The target is a T9SS type B sorting domain-containing protein from Flavobacteriaceae, possibly just one domain of it: MVVEDENGCTAEAQINMEFIDIEIPNFFTPNDDGDNDTWVPENLEGFPRARVEVFDRYGRIITQFGHKGEWDGTYNGSLLPTGDYWYTITLDGGRQFVGNVTLYR

The starting binder is a nanobody (VHH) of 120 residues: QVQLQESGGGLVQAGGSLRLSCAASGSTSSIDYQGWYRQAPGKEREFVAGIRRSGSTGYADSVKGRFTISRDNDTVYLQMNSLKPEDTAVYYCAALAERLYRRGSYELYWGQGTQVTVSS

A model of the two together, with the target as the first chain:
């Protein structure tokens, strides 16, 4: 009895994960006020093989993280200035997103 | 659409020089950034040098003073002097271009790569 219900629940969980996609914020405010203090695509944790890279205006790699990571607006422990940064997000199946994110201080 | 073609790689003795070229073709007026990255076997790809549309440049700490990025029209160059064995890698050219019909939407293009091998 209970085992059959678990099978149905398992199927529903898999379907829900397939329909939830990432949402990519275009800014954040890492000022330790509890709001928008880090940058991370929403729902990224649903993509275990995701790779995210953030670059400065010269193409220097600022941070790299997987599906459980985020960026707090630092580089090697140093606060980065207000400005535009660009990112790539690579998901399974060759889907790639490239865009800008603005850091406000 | 942008296409990138690298050239100028090869085998060189430590202390020697090479000049890499990256020719861009296609919709090159939309390119906001071009750069060089490298990847050695078993390592992550790493930044080497970049140049913006404005001409502003940036370098990885490991290559400052030895490498120079420059641009002439649609071709970007990487002059590599005082080469070391740890510079051995496949070098990739990249270009960041804004899509023509979607402002704020970008595409990142890569070349096929050119091998640089520095022997001791």
């Amino acid at each position: 009895m209970v085992v059959e219900d678990e099978n149905g629940c398992t199927a529903e969980a898999q379907i829900n994960m397939e329909f939830i996609d990432i949402e990519i914020p275009n800014f954040f405010t890492p000022n330790d006020d509890g709001d928008n203090d880090t940058w991370v695509p929403e729902n990224l944790e649903g993509f275990p093989r995701a790779r995210v890279e953030v670059f400065d205006r010269y193409g220097r790699i600022i941070t790299q993280f997987g599906h459980k990571g985020e960026w707090d607006g630092t580089y090697n422990g140093s606060l980065l200035p207000t400005g535009d940064y660009w990112y790539t997000i690579t998901l399974d199946g060759g889907r790639q997103f490239v865009g800008n994110v603005t850091l406000y201080r | 659409q942008v296409q990138l073609q690298e050239s100028g790689g090869g085998l060189v003795q430590a202390g020697g020089s090479l000049r890499l070229s990256c020719a861009a073709s296609g919709s090159t007026s939309s390119i906001d950034y071009q750069g060089w990255y490298r990847q050695a076997p078993g390592k992550e790809r790493e930044f080497v040098a970049g140049i913006r549309r404005s001409g502003s440049t940036g370098y990885a700490d490991s290559v400052k003073g030895r490498f120079t990025i420059s641009r002439d029209n649609d071709t970007v160059y990487l002059q590599m002097n005082s080469l070391k064995p740890e510079d051995t890698a496949v070098y990739y050219c990249a270009a960041l271009a804004e899509r023509l019909y979607r402002r704020g939407s970008y595409e990142l293009y890569w070349g096929q790569g050119t091998q640089v091998t520095v022997s001791s």

The site has two parts. One is a target loop made of Arg57, Tyr58, Gly59, Arg60 and Ile61. The other is a surface of strands that includes Glu53, Phe55, Trp86, Val98, Gly99 and Asn100. At the start, the binder meets the loop with its framework and its binding loops CDR1 and CDR2, while CDR3 lies against the target's Trp86 and Val98. Numbering runs sequentially along each chain and follows no antibody scheme.

All structures and effects on binding here come from a prediction model, so they are plausible estimates and not measurements. Each variant makes one or more swaps in the parent sequence, meaning the best binder design so far.

## Leu100 to Pro

Swapping the binder's Leu100 to Pro, in CDR3, gives a predicted gain in binding. Neither residue makes lasting contact with the target, so contacts do not explain the result. Proline restricts the backbone and may steady CDR3 in a useful shape. Pro100 joins the parent sequence.

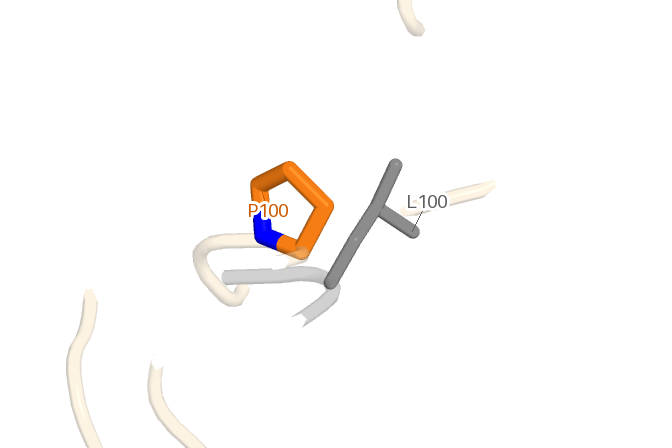
Leu100 to Pro, with the old side chain in gray and the new one in orange; target residues, blue in close-ups, are too distant to appear here. Each close-up shows one of several predicted models, with close polar atoms joined by dashes; some don't hold up in repeat predictions, and the text doesn't count them.

## Tyr33 to Phe and Leu108 to Asp

This variant pairs Tyr33 to Phe in CDR1 with Leu108 to Asp in CDR3, and it is predicted to bind far worse. In the parent, Tyr33 hydrogen-bonds to the backbone of the target's Tyr58 and rests against Tyr58, Gly59 and Trp86. Leu108 also leans on that tryptophan.

The variant cannot be placed reliably on the target. Phe lacks the hydroxyl for the hydrogen bond, and Asp brings a charge to a hydrophobic contact, so either swap could be responsible. Neither is kept.

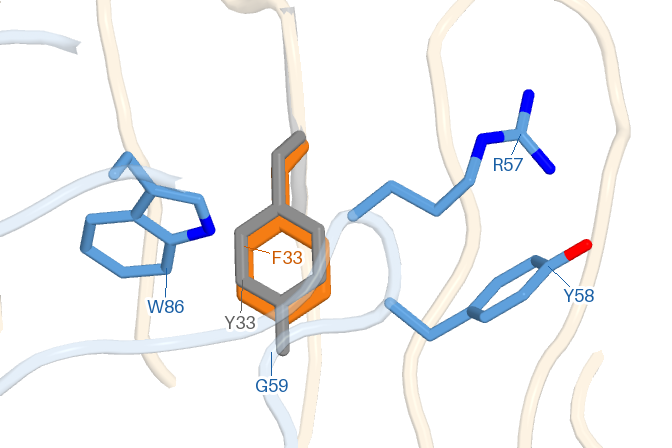
Tyr33 to Phe, overlaid on the parent's pose beside the target's Arg57, Tyr58, Gly59 and Trp86.

## Tyr33 to Arg

With Tyr33 to Arg alone, computed binding goes down sharply. No dependable bound structure emerges. Arginine can donate hydrogen bonds, but its flexible, charged chain is probably a poor substitute for a ring that spans the target's loop and Trp86. The parent keeps Tyr33.

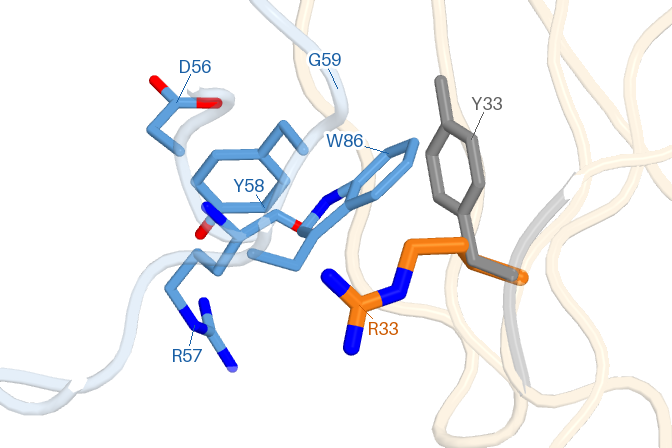
Tyr33 to Arg, superimposed on the parent's pose with the target's Asp56, Arg57, Tyr58, Gly59 and Trp86.

## Ser54 to Asp

The variant with Ser54 to Asp, in CDR2, is superior by the score. Ser54 has no persistent partner on the target, whereas Asp54 just grazes the target's Arg57. A negative charge near that arginine is plausibly favorable, even without a salt bridge. Farther away, the binder's Tyr106 gains a backbone-to-backbone hydrogen bond with the target's Val98. Asp54 is carried forward alongside Pro100.

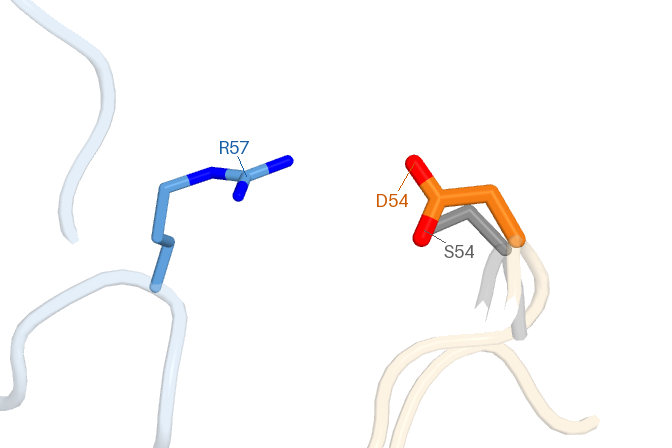
Ser54 to Asp, next to the target's Arg57.

## Arg52 to Gln

Changing Arg52 to Gln in CDR2 brings a large predicted loss. The binder's Arg52 hydrogen-bonds to the backbone of the target's Arg57 and lies against both Arg57 and Tyr58, even though this puts like charges close together.

Gln removes that repulsion and keeps the hydrogen bond and the packing with Arg57, but it gives up Tyr58. Elsewhere, the binder's Tyr37, Tyr106 and Leu108 lose their packing with the target's Ile61, Asn100 and Val98, respectively. Arginine's reach may help seat the whole nanobody, and the swap is dropped.

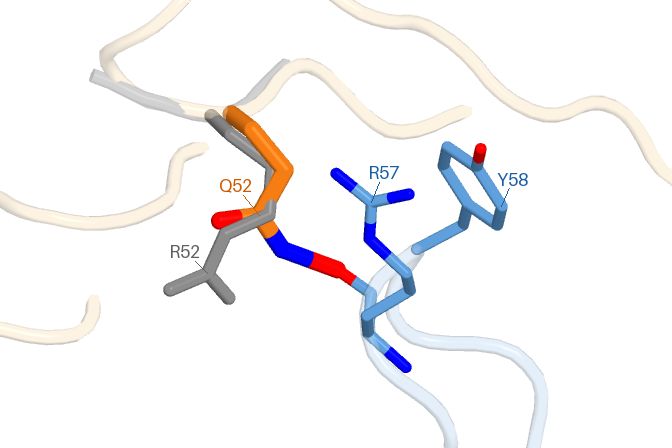
Arg52 to Gln, with the target's Arg57 and Tyr58.

## Gln34 to Met

Gln34 to Met, in CDR1, leaves computed binding about the same. Although this position neighbors the binder's Tyr33, neither side chain steadily engages the target. The binder's Ser56 gains a hydrogen bond to the target's Arg57, while its Tyr106 loses one to the target's Asn100, perhaps an even trade. The parent sequence is unchanged.

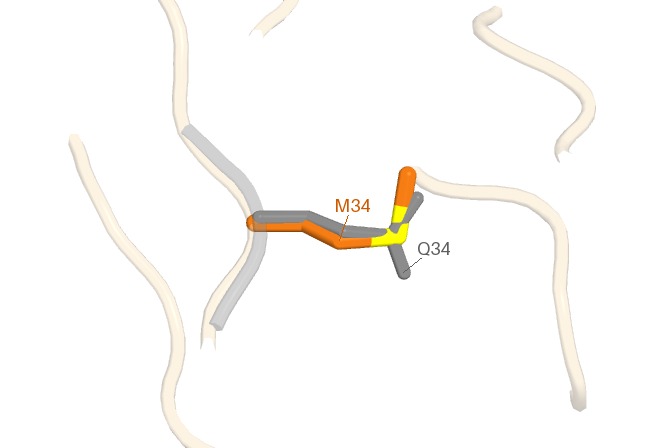
Gln34 to Met, with no target residue near enough to draw.

## Ser56 to Val

Swapping Ser56 to Val in CDR2 makes the design far inferior by the score. Serine only brushes the target's Arg57 and Tyr58, yet with valine the binder's placement becomes uncertain. A light contact does not always mean spare room: this spot may need a small polar residue, and valine is branched and hydrophobic. Ser56 stays.

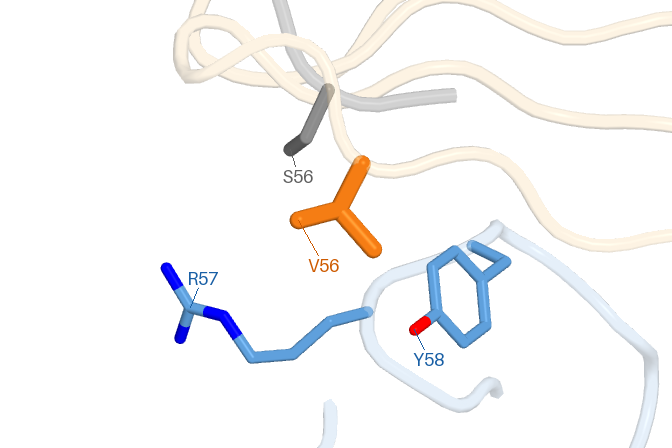
Ser56 to Val, beside the target's Arg57 and Tyr58.

## Ser105 to Thr

The variant with Ser105 to Thr, in CDR3, is predicted to bind about as well as the parent. Serine makes glancing contact with the target's Val98, and threonine has no consistent contact at all. That touch apparently contributes little. The swap is not adopted.

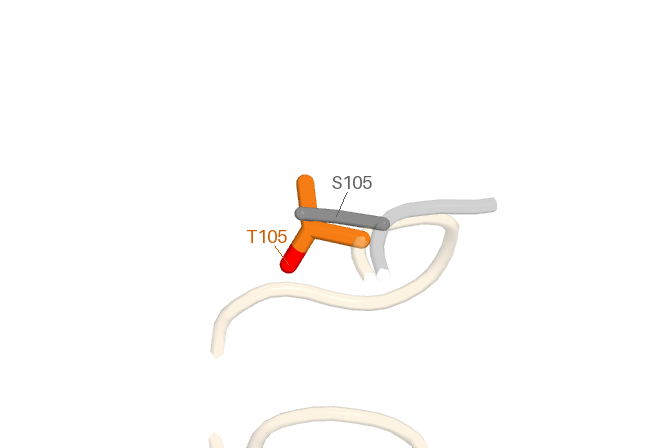
Ser105 to Thr, with no target residue within drawing distance.

## Arg52 to Trp and Tyr106 to Gln

Combining Arg52 to Trp with Tyr106 to Gln sends computed binding steeply down. In the parent, Tyr106 of CDR3 lies along the target's Val98, Gly99 and Asn100, pairing its backbone with Val98 and hydrogen-bonding to Asn100. Arg52 holds the target's loop.

The variant has no trustworthy pose. Rigid, bulky Trp may fit the loop badly, and Gln offers the strand less surface than a ring does, but the two effects cannot be separated here. Both swaps are discarded.

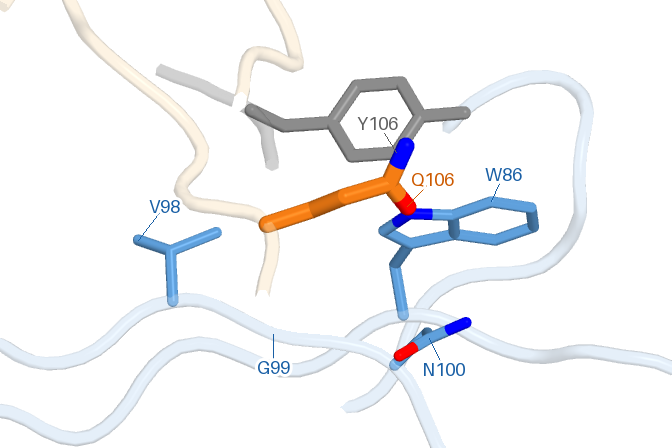
Tyr106 to Gln, with the target's Trp86, Val98, Gly99 and Asn100.

## Gly50 to Leu and Arg52 to Ser

Gly50 to Leu and Arg52 to Ser, both in CDR2, together cause a large predicted loss. Gly50 sits just within reach of the target's Tyr58, so leucine could crowd that ring. Serine is probably too short to reproduce the packing of the binder's Arg52. With no reliable structure and two swaps at once, the blame stays unassigned, and the parent stands.

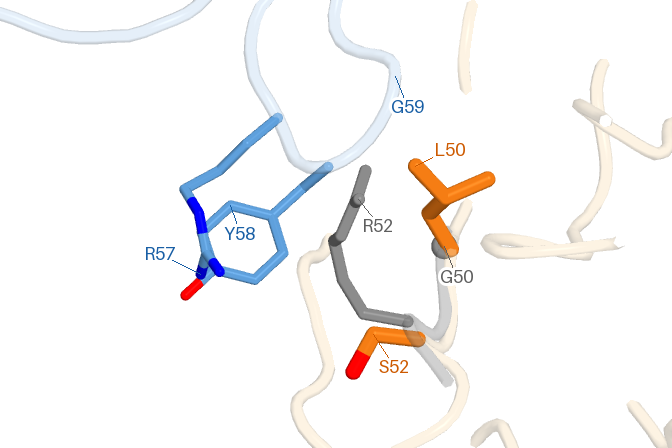
Gly50 to Leu and Arg52 to Ser, overlaid on the parent's pose near the target's Arg57, Tyr58 and Gly59.

## Arg52 to Lys

With Arg52 to Lys, the nanobody is predicted to bind far worse. Lysine preserves the positive charge, yet the model finds no convincing way to dock the variant. This suggests that arginine's flat guanidinium group matters for the fit against the target's Arg57 and Tyr58, and that charge alone is not enough. Arg52 remains.

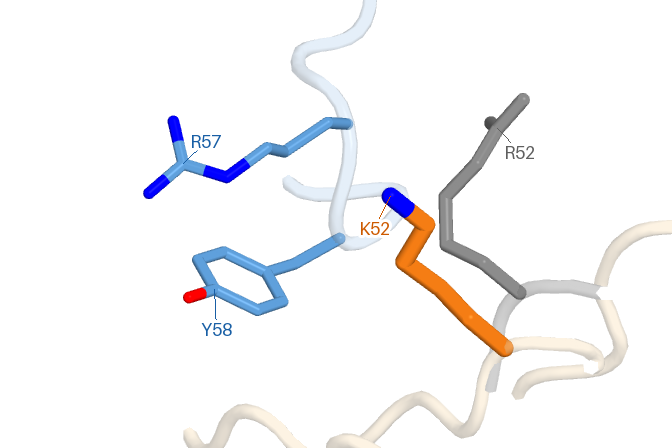
Arg52 to Lys, beside the target's Arg57 and Tyr58.

## Arg52 to Glu

The Arg52 to Glu variant is far inferior by the score. On paper, reversing the charge should turn repulsion from the target's Arg57 into attraction, but the predicted complex becomes unreliable. Glutamate is shorter, and its charged side chain cannot donate a hydrogen bond to a backbone carbonyl, which may outweigh any electrostatic benefit. The swap is set aside.

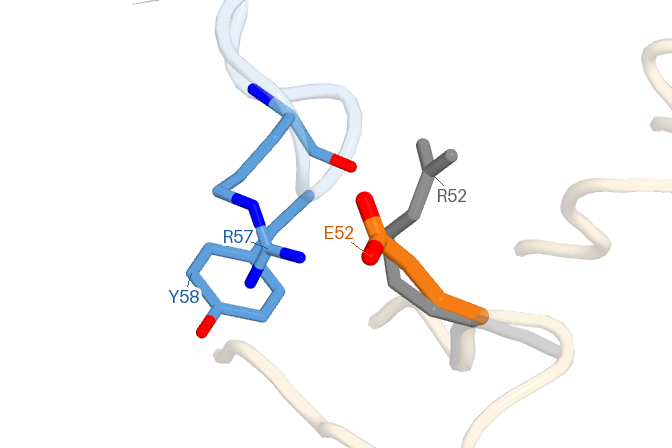
Arg52 to Glu, placed on the parent's pose with the target's Arg57 and Tyr58.

## Arg52 to Ile

Computed binding also falls a long way with Arg52 to Ile. Isoleucine still touches the target's Arg57 but loses the backbone hydrogen bond and the contact with Tyr58. The binder's Tyr33 comes away from the target's Trp86, and its Tyr37 stops packing against the target's Gly59 and Ile61.

There are new contacts too: the binder's Asp54 forms a salt bridge with the target's Arg57, and Tyr106 reaches the target's Trp86. They do not seem to make up for a looser hold on the loop, and the parent is retained.

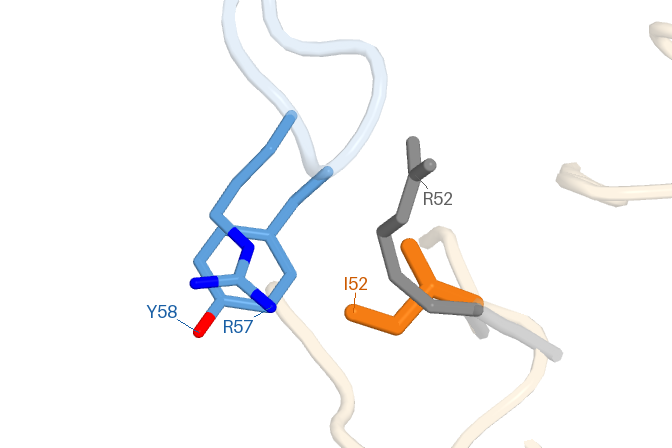
Arg52 to Ile, next to the target's Arg57 and Tyr58.

## Ser56 to Arg

Ser56 to Arg produces a large predicted loss. Serine's light contact with the target's Arg57 and Tyr58 gives way to a complex that cannot be modelled with confidence. Charge repulsion could contribute, but neutral valine also fares badly, so added bulk is the simpler shared explanation. The parent keeps its serine.

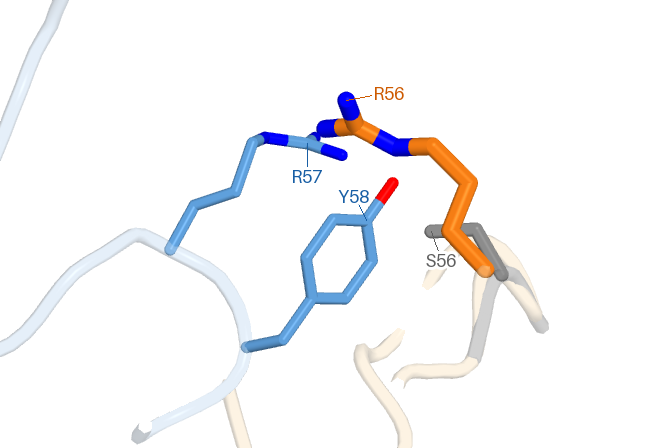
Ser56 to Arg, superimposed on the parent's pose beside the target's Arg57 and Tyr58.

## Tyr33 to Asn and Ser56 to Gln

A variant carrying Tyr33 to Asn and Ser56 to Gln is predicted to bind much worse. Its position on the target is unresolved. Asn removes the ring that lies against the target's Tyr58, Gly59 and Trp86, while Gln enlarges a residue that seems to need to be small. Both positions are sensitive on their own, so either swap might suffice, and neither goes forward.

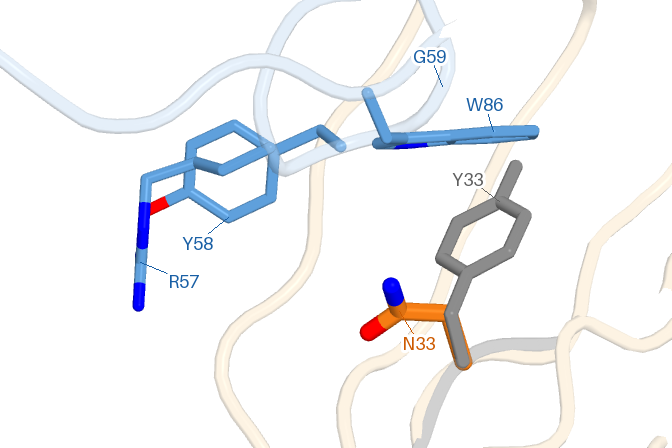
Tyr33 to Asn, overlaid on the parent's pose with the target's Arg57, Tyr58, Gly59 and Trp86.

## Tyr106 to Arg

Swapping Tyr106 to Arg lowers computed binding. Arginine still rests on the target's Val98 and hydrogen-bonds to Asn100, but the backbone pairing with Val98 and the packing along Gly99 and Asn100 disappear.

Its neighbors rearrange. The binder's Leu96 picks up the target's Val98, while Leu108 leaves that valine to touch the target's Thr88 and form a backbone hydrogen bond with the target's Gln96. CDR3 appears able to adapt in part, though a flat ring probably suits this strand better. Tyr106 stays.

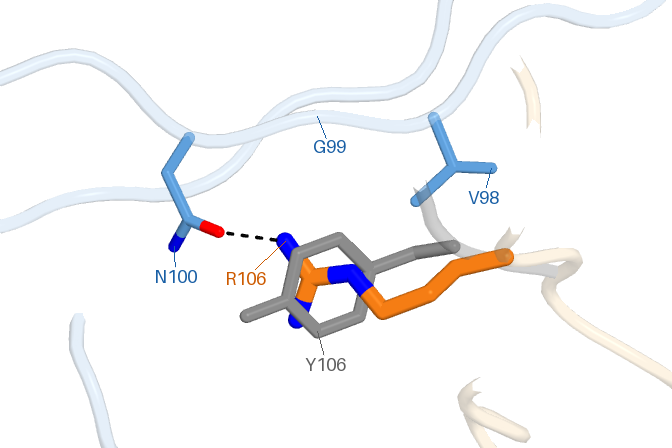
Tyr106 to Arg, along the target's Val98, Gly99 and Asn100.

## Tyr59 to Gln and Glu98 to Asp

Tyr59 to Gln in CDR2 and Glu98 to Asp in CDR3 together give a predicted gain. The binder's position 59 keeps its hydrogen bond to the target's Arg60, made through the backbone, and its position 98 has no stable target contact before or after.

The contacts change elsewhere. The binder's Gly104 pairs backbones with the target's Asn100, and its Ser56 hydrogen-bonds to the target's Arg57. Its Tyr106 gains packing with the target's Trp86 while losing the hydrogen bond to Asn100. CDR3 may be settling more closely onto the strands, but neither swap can be credited alone. Both are kept.

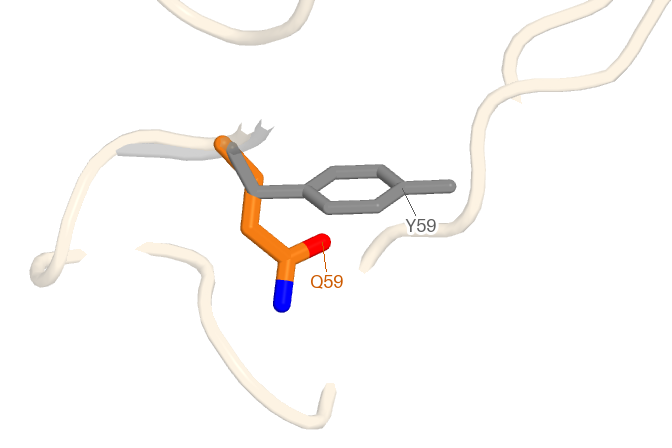
Tyr59 to Gln, with no target residue close enough to show.

## The best design

The best design carries Ser54 to Asp, Tyr59 to Gln, Glu98 to Asp and Leu100 to Pro. It is predicted to bind far better than the start, and its interface is modelled with confidence.

Its sequence is: QVQLQESGGGLVQAGGSLRLSCAASGSTSSIDYQGWYRQAPGKEREFVAGIRRDGSTGQADSVKGRFTISRDNDTVYLQMNSLKPEDTAVYYCAALADRPYRRGSYELYWGQGTQVTVSS

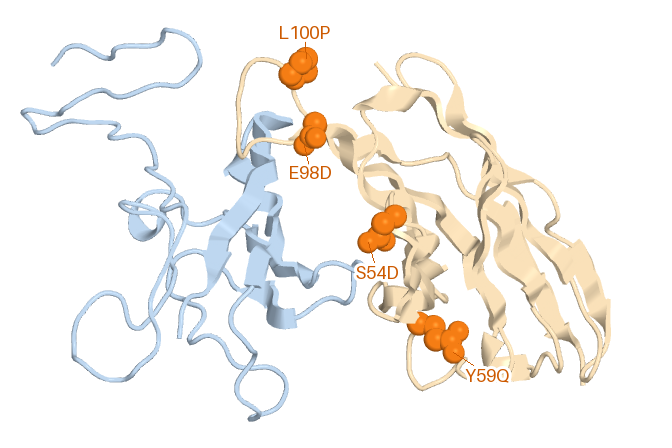
The whole final complex, with the target in pale blue, the binder in pale orange and the side chains that differ from the start as orange spheres.

## What this target wants

At the target's loop, the predictions favor side chains that both pack closely and hydrogen-bond to the backbone: tyrosine at binder position 33 and arginine at 52. Nearby, they favor a small serine at 56 and an aspartate at 54, close to the target's Arg57. The binder's framework adds aromatic contacts from Tyr37 and Phe47, and a salt bridge from Arg45 to the target's Glu53, though no variant tests these.

On the strands, the modelled binder covers the target's Trp86 with Leu96, Tyr106 and Leu108, and pairs its backbone with the target's Val98 and Asn100. Tyrosine is preferred to arginine at 106, while the leucines are never tested alone.

The predictions argue against replacing the binder's Tyr33, enlarging Ser56, or exchanging Arg52, even for lysine or to relieve an apparent charge clash. They favor keeping those residues and tuning the positions around them, where side chains make little direct contact with the target.